Biochemist: The surface this nanobody covers is an N-terminal strand and neighbouring helices of the target, the N-terminal MaoC-like dehydratase domain-containing protein from Lentibacillus.

Target: MNESREVVMTAEWVRQYAQSIEAPLTQVNGNYIAPPTMIMLFWQLFDSWKQEDRFLLHVKQTYHYVCPITSDMTLDCTLTLKKQRKVGSDEYKVYLLTCFYQHEIIATAKTTLMIPGE

Starting nanobody, numbered sequentially: QVKLEESGGGSVQTGGSLRLTCAASGRTDSIKNVGWFRQAPGKEREFVSGIQFLPIVRGYADSVKGRFTISRDNAKNTVDLQMNSLKPEDTAIYYCAASTSFQFVTGAEGYDYWGQGTQVTVSS

Predicted complex (target, then binder):
């Protein structure tokens, strides 16, 4: 159902990610700002979506930030299957990744996956 | 080529604390994750907590979140499980396991090396 992971945003990890995508490395109050796409790396930390044996297509992605994620934060992150439905022969799954800091939501990412019909 | 040894098990009353330590030896540079599993009599082995080394990620089973804390001491090559507010339901053999996967893993089948286990008993 819900999976939870405590993710430590070390300065080294944020810096390495920013460098890998050639993003500027900016700071607020002495901490690096994580590029907005970085939270999609968190998918690899969860198991429930990996139990799907069928071919998956990533068809939609949206993000919402309340504030920037910075190095020094430890985030409590969950991945939740919000919706699963068939449209014609295709099946759709909608997942919500939610990142909490100090018990408040600071970022979400909504991901829509499609399983093509046979 | 990796050996895992658990220590710190024992008996404690309800509400007490124990600290388990998993010490790794051998060719440990390939280990990316350490997990703690437990098995109570008549039950299947279940995931308790895990830590991925890079990036640093910690996971907890719902039944222990808020009470147990996993941590790593890189210098000593150990991973600890601090268990607070223990309940009789936490009574089990606790196993340390290690994985070479680059992904965070909670299923037992994803772990390559296993310790012998240490008994934790929580009395009423």

Structural biologist: The structures and binding effects here are model predictions, not experimental findings. The binder's CDR2 runs along target strand residues Arg5 to Val8, while CDR3 meets Gln44, Leu45, Asp47 and Lys50. Each design is compared with the best so far, the reference.

Biochemist: Does leucine in place of the binder's Gln52 weaken or strengthen its grip?

Structural biologist: It strengthens the predicted grip and becomes the reference. Both residues only graze target Leu45, so contacts don't explain the gain, though a nonpolar neighbour may suit that leucine.

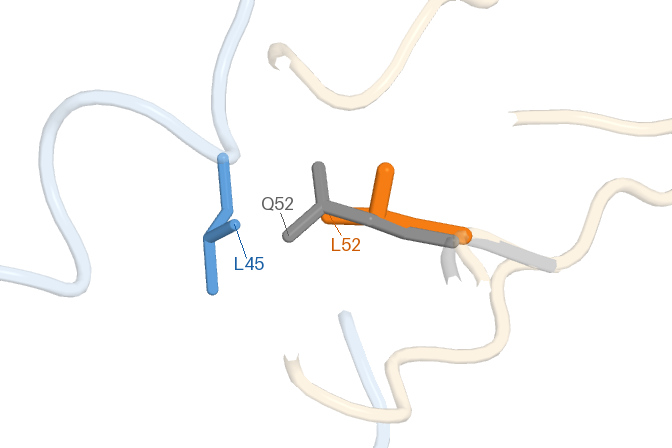
Leucine in place of Gln52 near Leu45, with the old side chain gray, the new orange and target residues blue. Only one of the repeated predictions is pictured each time, with dashes for its possible hydrogen bonds; the text goes by what most predictions agree on, which may be fewer bonds.

Biochemist: Do isoleucine in place of Pro55, valine in place of Ile56 and isoleucine in place of Gly59 improve binding?

Structural biologist: No, a large predicted regression, with no reliable pose. In the reference, Pro55 rests on target Trp13 and Ile56 pairs backbones with target Val8. The edits may distort CDR2, but none can be blamed individually.

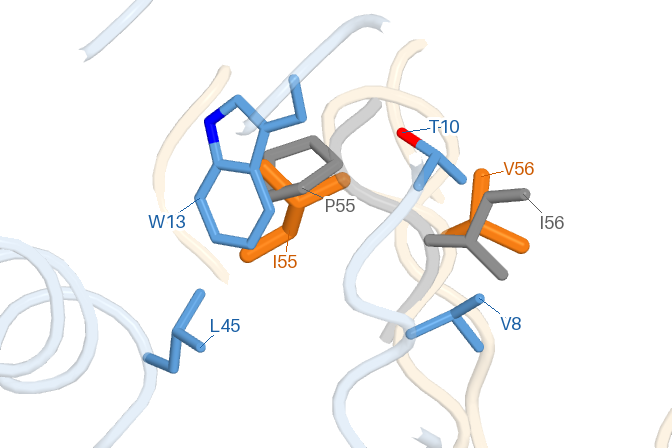
Isoleucine 55 and valine 56, overlaid on the earlier pose beside Val8, Trp13 and Leu45.

Biochemist: Phenylalanine in place of Leu54, with asparagine in place of Ser101, would impair recognition. True?

Structural biologist: Not true; predicted recognition improves, and both carry forward. Leu54 has no stable contact, whereas the larger ring reaches target Glu12, Trp13 and Gln16. That may help, but its effect is inseparable from that of CDR3 position 101, where neither residue engages the target.

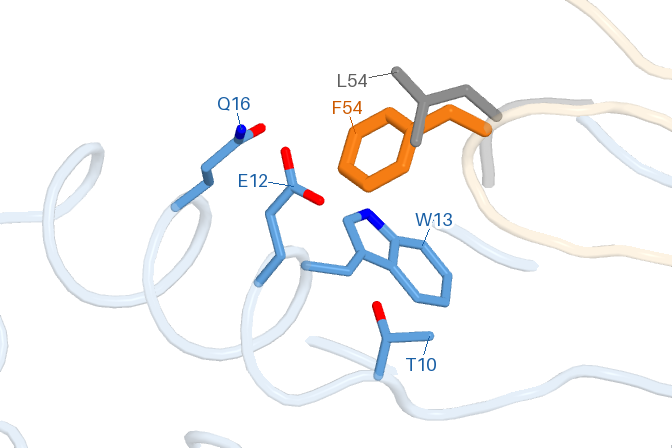
Phenylalanine in place of Leu54, with Glu12, Trp13 and Gln16.

Biochemist: Are valine in place of Ala108 and glutamate in place of Gly110 worth keeping?

Structural biologist: Not especially; predicted binding barely changes, so the reference stands. Neither CDR3 position holds a contact before or after.

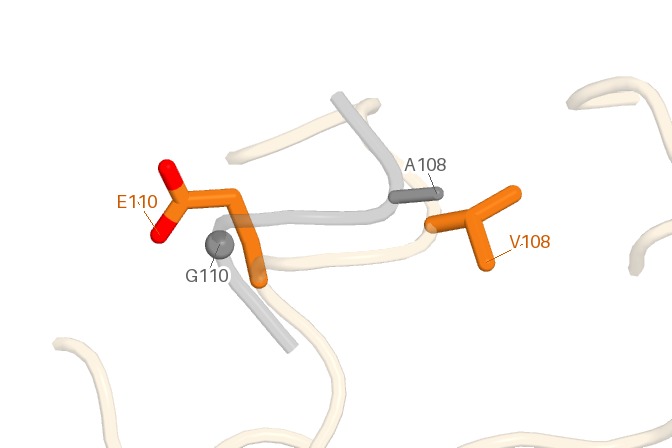
Valine 108 and glutamate 110, with no target residue close enough to draw.

Biochemist: What's the outcome of arginine in place of Leu52, tyrosine in place of Ile56 and lysine in place of Gln103?

Structural biologist: A large predicted reduction. Tyr56 preserves the contacts with target Val8, but Arg52 loses the light touch on Leu45. Gln103 lies against target Gln44 and hydrogen-bonds to Lys50; its replacement puts a positive charge beside that lysine, so repulsion plausibly contributes.

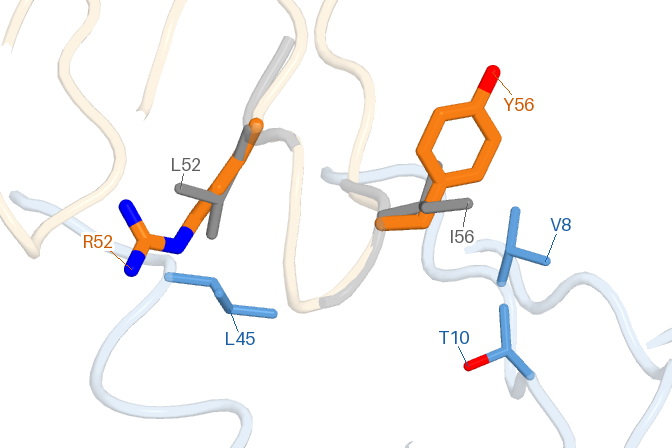
Tyrosine 56 and arginine 52, with Val8, Thr10 and Leu45.

Biochemist: Take proline in place of Ile56, serine in place of Gln103 and serine in place of Thr106. Which binds more tightly, this design or the reference?

Structural biologist: The reference, by prediction. Pro56 keeps the contacts with target Val8 and adds Thr10, and Ser106 still hydrogen-bonds to target Asp47. The shorter Ser103 loses the bond to Lys50 and only brushes Gln44, a possible cause.

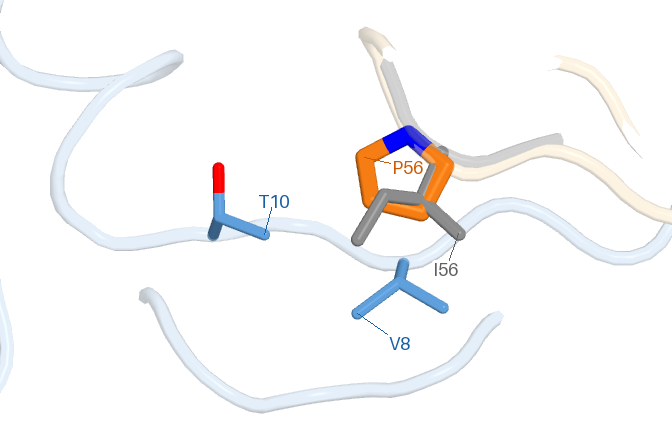
Proline in place of Ile56, with Val8 and Thr10.

Biochemist: How do methionine in place of Val34 and lysine in place of Gly107 affect the grip?

Structural biologist: The predicted grip is essentially unchanged, and neither is kept. These CDR1 and CDR3 positions make no lasting contact in either form.

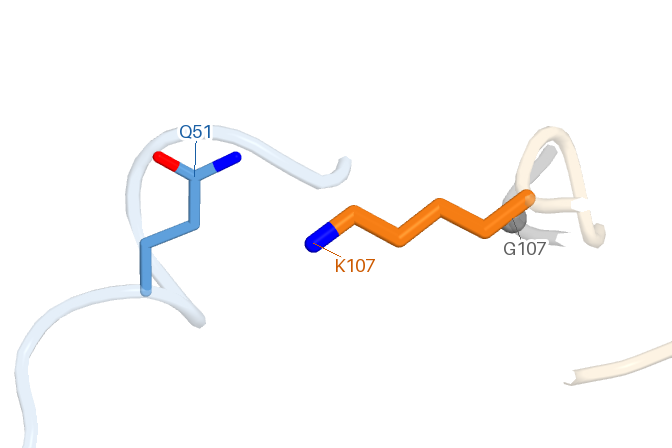
Lysine in place of Gly107, with Gln51.

Biochemist: Is histidine in place of Thr106 an improvement?

Structural biologist: No, a predicted regression. Threonine hydrogen-bonds to target Asp47, while histidine hardly reaches it. A small hydroxyl side chain seems to fit that carboxylate better than a bulky ring.

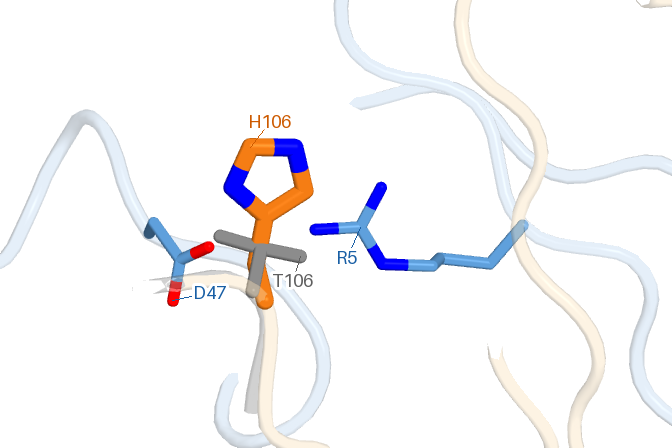
Histidine in place of Thr106, with Arg5 and Asp47.

Biochemist: Valine in place of Ala108, alone, would impair recognition. True?

Structural biologist: Not true; predicted recognition stays steady, and the reference stays too. Neither side chain engages the target.

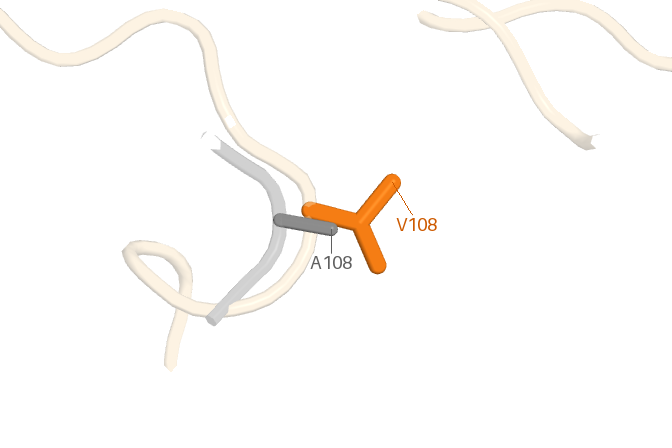
Valine in place of Ala108, with no target residue close enough to draw.

Biochemist: Are serine in place of Phe54, histidine in place of Phe104 and leucine in place of Val105 worth adopting?

Structural biologist: Yes, predicted binding improves, making this the reference. Ser54 gives up the ring's contacts, but CDR3 rearranges. Phe104 lies on target Arg5 and Leu45, whereas His104 lies on Lys50. Unlike the uninvolved valine, Leu105 packs against Arg5 and bonds to Asp47 through its backbone. The binder's Thr106 adds a backbone bond to Asp47, and Gln103 now holds Lys50 through a backbone bond. This network may outweigh the lost packing, though no single edit earns the credit.

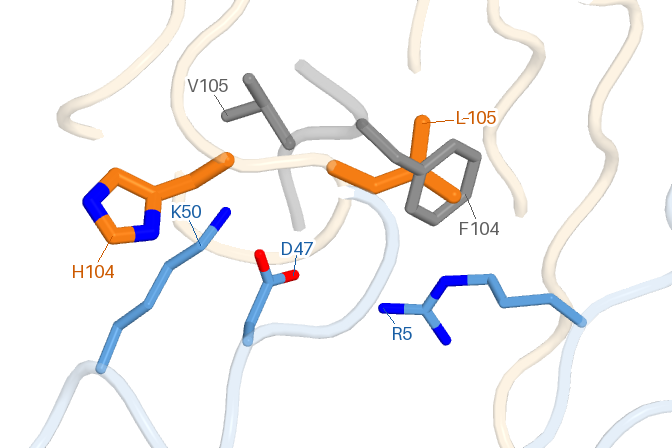
Histidine 104 and leucine 105 with Arg5, Asp47 and Lys50, the old binder overlaid on the new pose.

Biochemist: What's the outcome of phenylalanine in place of His104?

Structural biologist: No meaningful predicted shift, so histidine stays. Phenylalanine also rests on target Lys50 and adds Asp47, while binder Gly107 gains a backbone bond to Asp47 and Arg58 packs against Glu6. Either ring apparently serves.

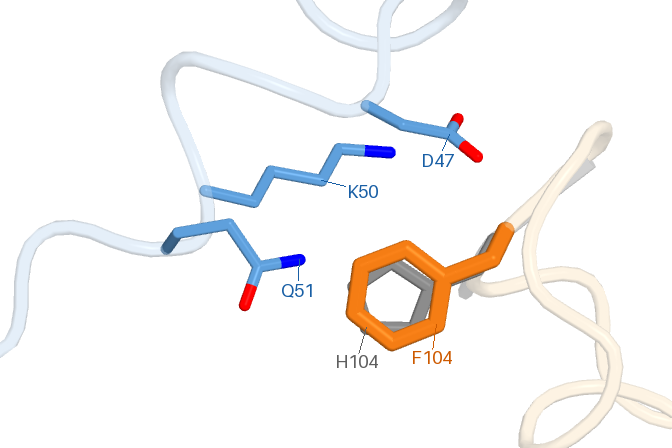
Phenylalanine in place of His104, with Asp47, Lys50 and Gln51.

Biochemist: With isoleucine in place of Leu52, threonine in place of Ile56 and glutamate in place of Leu105, which design binds more tightly?

Structural biologist: The reference, by a wide predicted margin; the variant finds no trustworthy pose. Polar groups replace nonpolar packing on target Val8 and Arg5, and Glu105 could be repelled by Asp47. Without a pose, that remains conjecture.

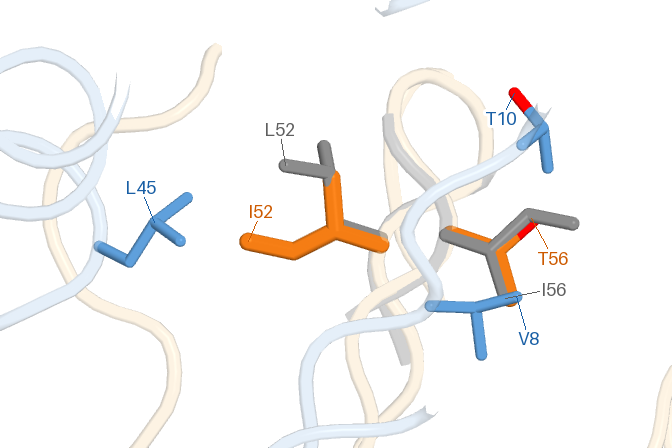
Threonine 56 and isoleucine 52, with Val8, Thr10 and Leu45.

Biochemist: Does histidine in place of Leu105 weaken or strengthen the grip?

Structural biologist: It greatly weakens the predicted grip. Histidine still packs against target Arg5 and even hydrogen-bonds to it, but its backbone bond to Asp47 disappears, as does binder Gln103's to Lys50. Leucine probably seats the loop so that those bonds can form.

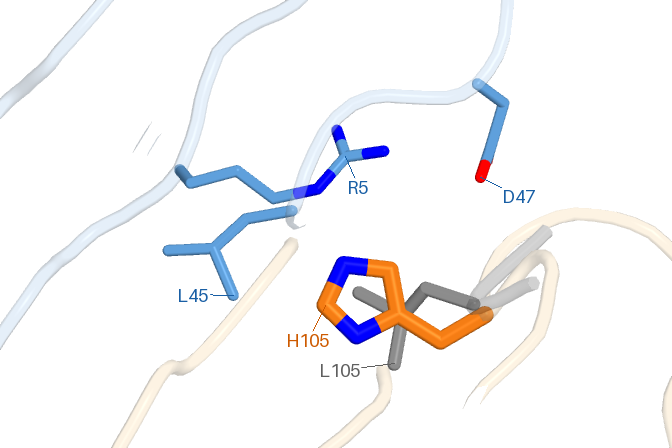
Histidine in place of Leu105, with Arg5, Leu45 and Asp47.

Biochemist: Do glycine in place of Arg58 and leucine in place of Phe102 improve binding?

Structural biologist: No, a large predicted regression. Gly58 keeps the backbone pairing with target Glu6 but forfeits the salt bridge, and Leu102 loses faint contacts with Gln44 and Leu45. The missing charge pair is the likelier cause, though it isn't isolated.

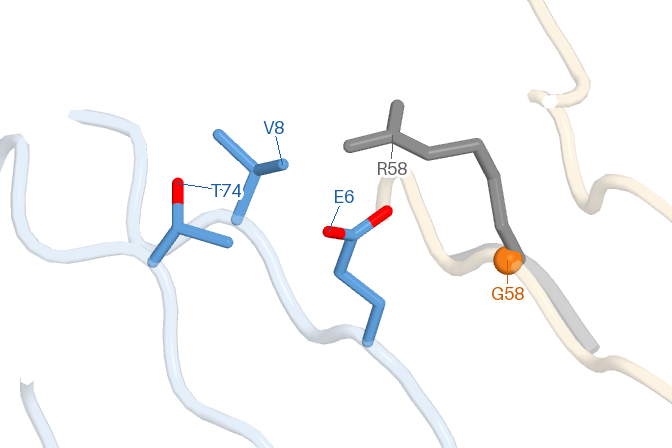
Glycine in place of Arg58, with Glu6, Val8 and Thr74.

Biochemist: Glutamate in place of Val57 would impair recognition. True?

Structural biologist: True, predicted recognition suffers badly, leaving no dependable pose. Valine nestles among target Arg5, Val7 and Leu45. Burying a carboxylate in that largely nonpolar spot is probably costly, even with arginine nearby.

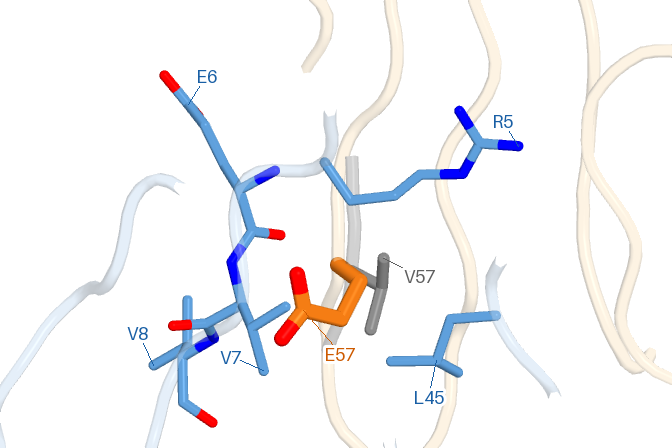
Glutamate in place of Val57, overlaid on the earlier pose beside Arg5, Val7 and Leu45.

Biochemist: Are threonine in place of Val57, serine in place of Phe102 and asparagine in place of Gln103 worth keeping?

Structural biologist: No, predicted binding declines. Thr57 retains target Arg5 and Leu45 but loses Val7, Ser102 drops its faint contacts, and Asn103 loses the backbone bond to Lys50. Binder Pro55 gains packing on Leu45, apparently too little to compensate.

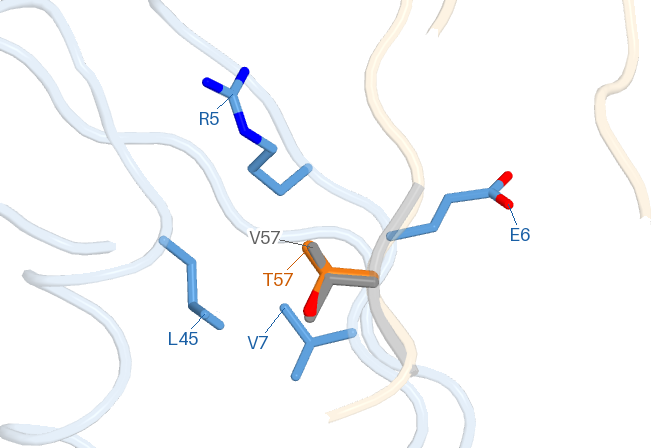
Threonine in place of Val57, with Arg5, Val7 and Leu45.

Biochemist: What's the outcome of tyrosine in place of Gly59?

Structural biologist: No meaningful predicted shift, so glycine stays. It only skims target Ser4 and Arg5, whereas tyrosine leans on Arg5. Binder Arg58, Phe102 and Leu105 also gain packing, so more contact need not mean a better prediction.

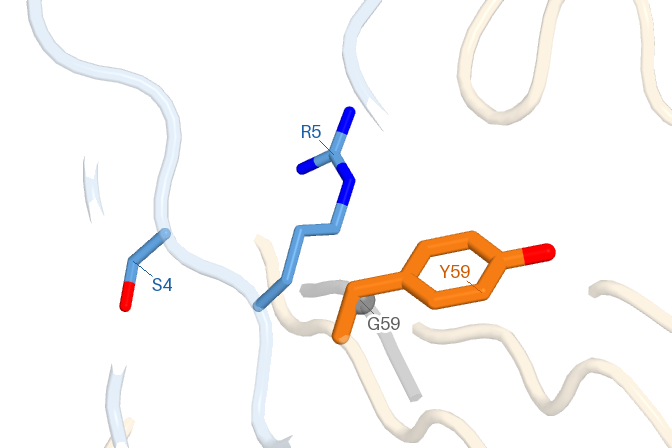
Tyrosine in place of Gly59, with Ser4 and Arg5.

Biochemist: Which design is best overall?

Structural biologist: The one carrying Leu52, Ser54, Asn101, His104 and Leu105. It is predicted to bind far better than the start, with a confidently modelled interface.

Final sequence: QVKLEESGGGSVQTGGSLRLTCAASGRTDSIKNVGWFRQAPGKEREFVSGILFSPIVRGYADSVKGRFTISRDNAKNTVDLQMNSLKPEDTAIYYCAASTNFQHLTGAEGYDYWGQGTQVTVSS

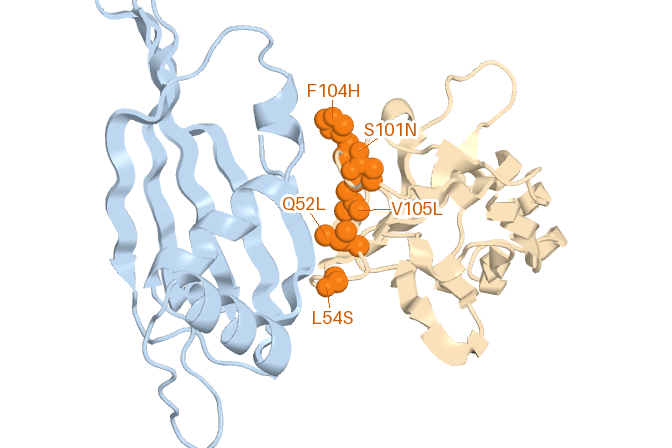
The final complex, target pale blue and binder pale orange, with side chains that differ from the start as orange spheres.

Biochemist: What does this target want from a binder?

Structural biologist: The predictions favor a CDR2 that pairs backbones with the target's strand, Ile56 with Val8 and Arg58 with Glu6, the arginine adding a salt bridge. Between them belongs a small nonpolar residue, Val57, against target Arg5, Val7 and Leu45. Binder Pro55 covers Trp13, framework Lys65 bonds to Ser4, and leucine beats glutamine at 52.

In CDR3, they favor Gln103 and a ring at 104 against target Lys50, leucine at 105 against Arg5, and a small hydroxyl residue at 106, with the backbone at 105 and 106 bonding to Asp47. They disfavor glutamate at 57 and histidine at 105 or 106. Less certainly, since those edits come in groups, avoid a positive charge at 103 and losing Arg58.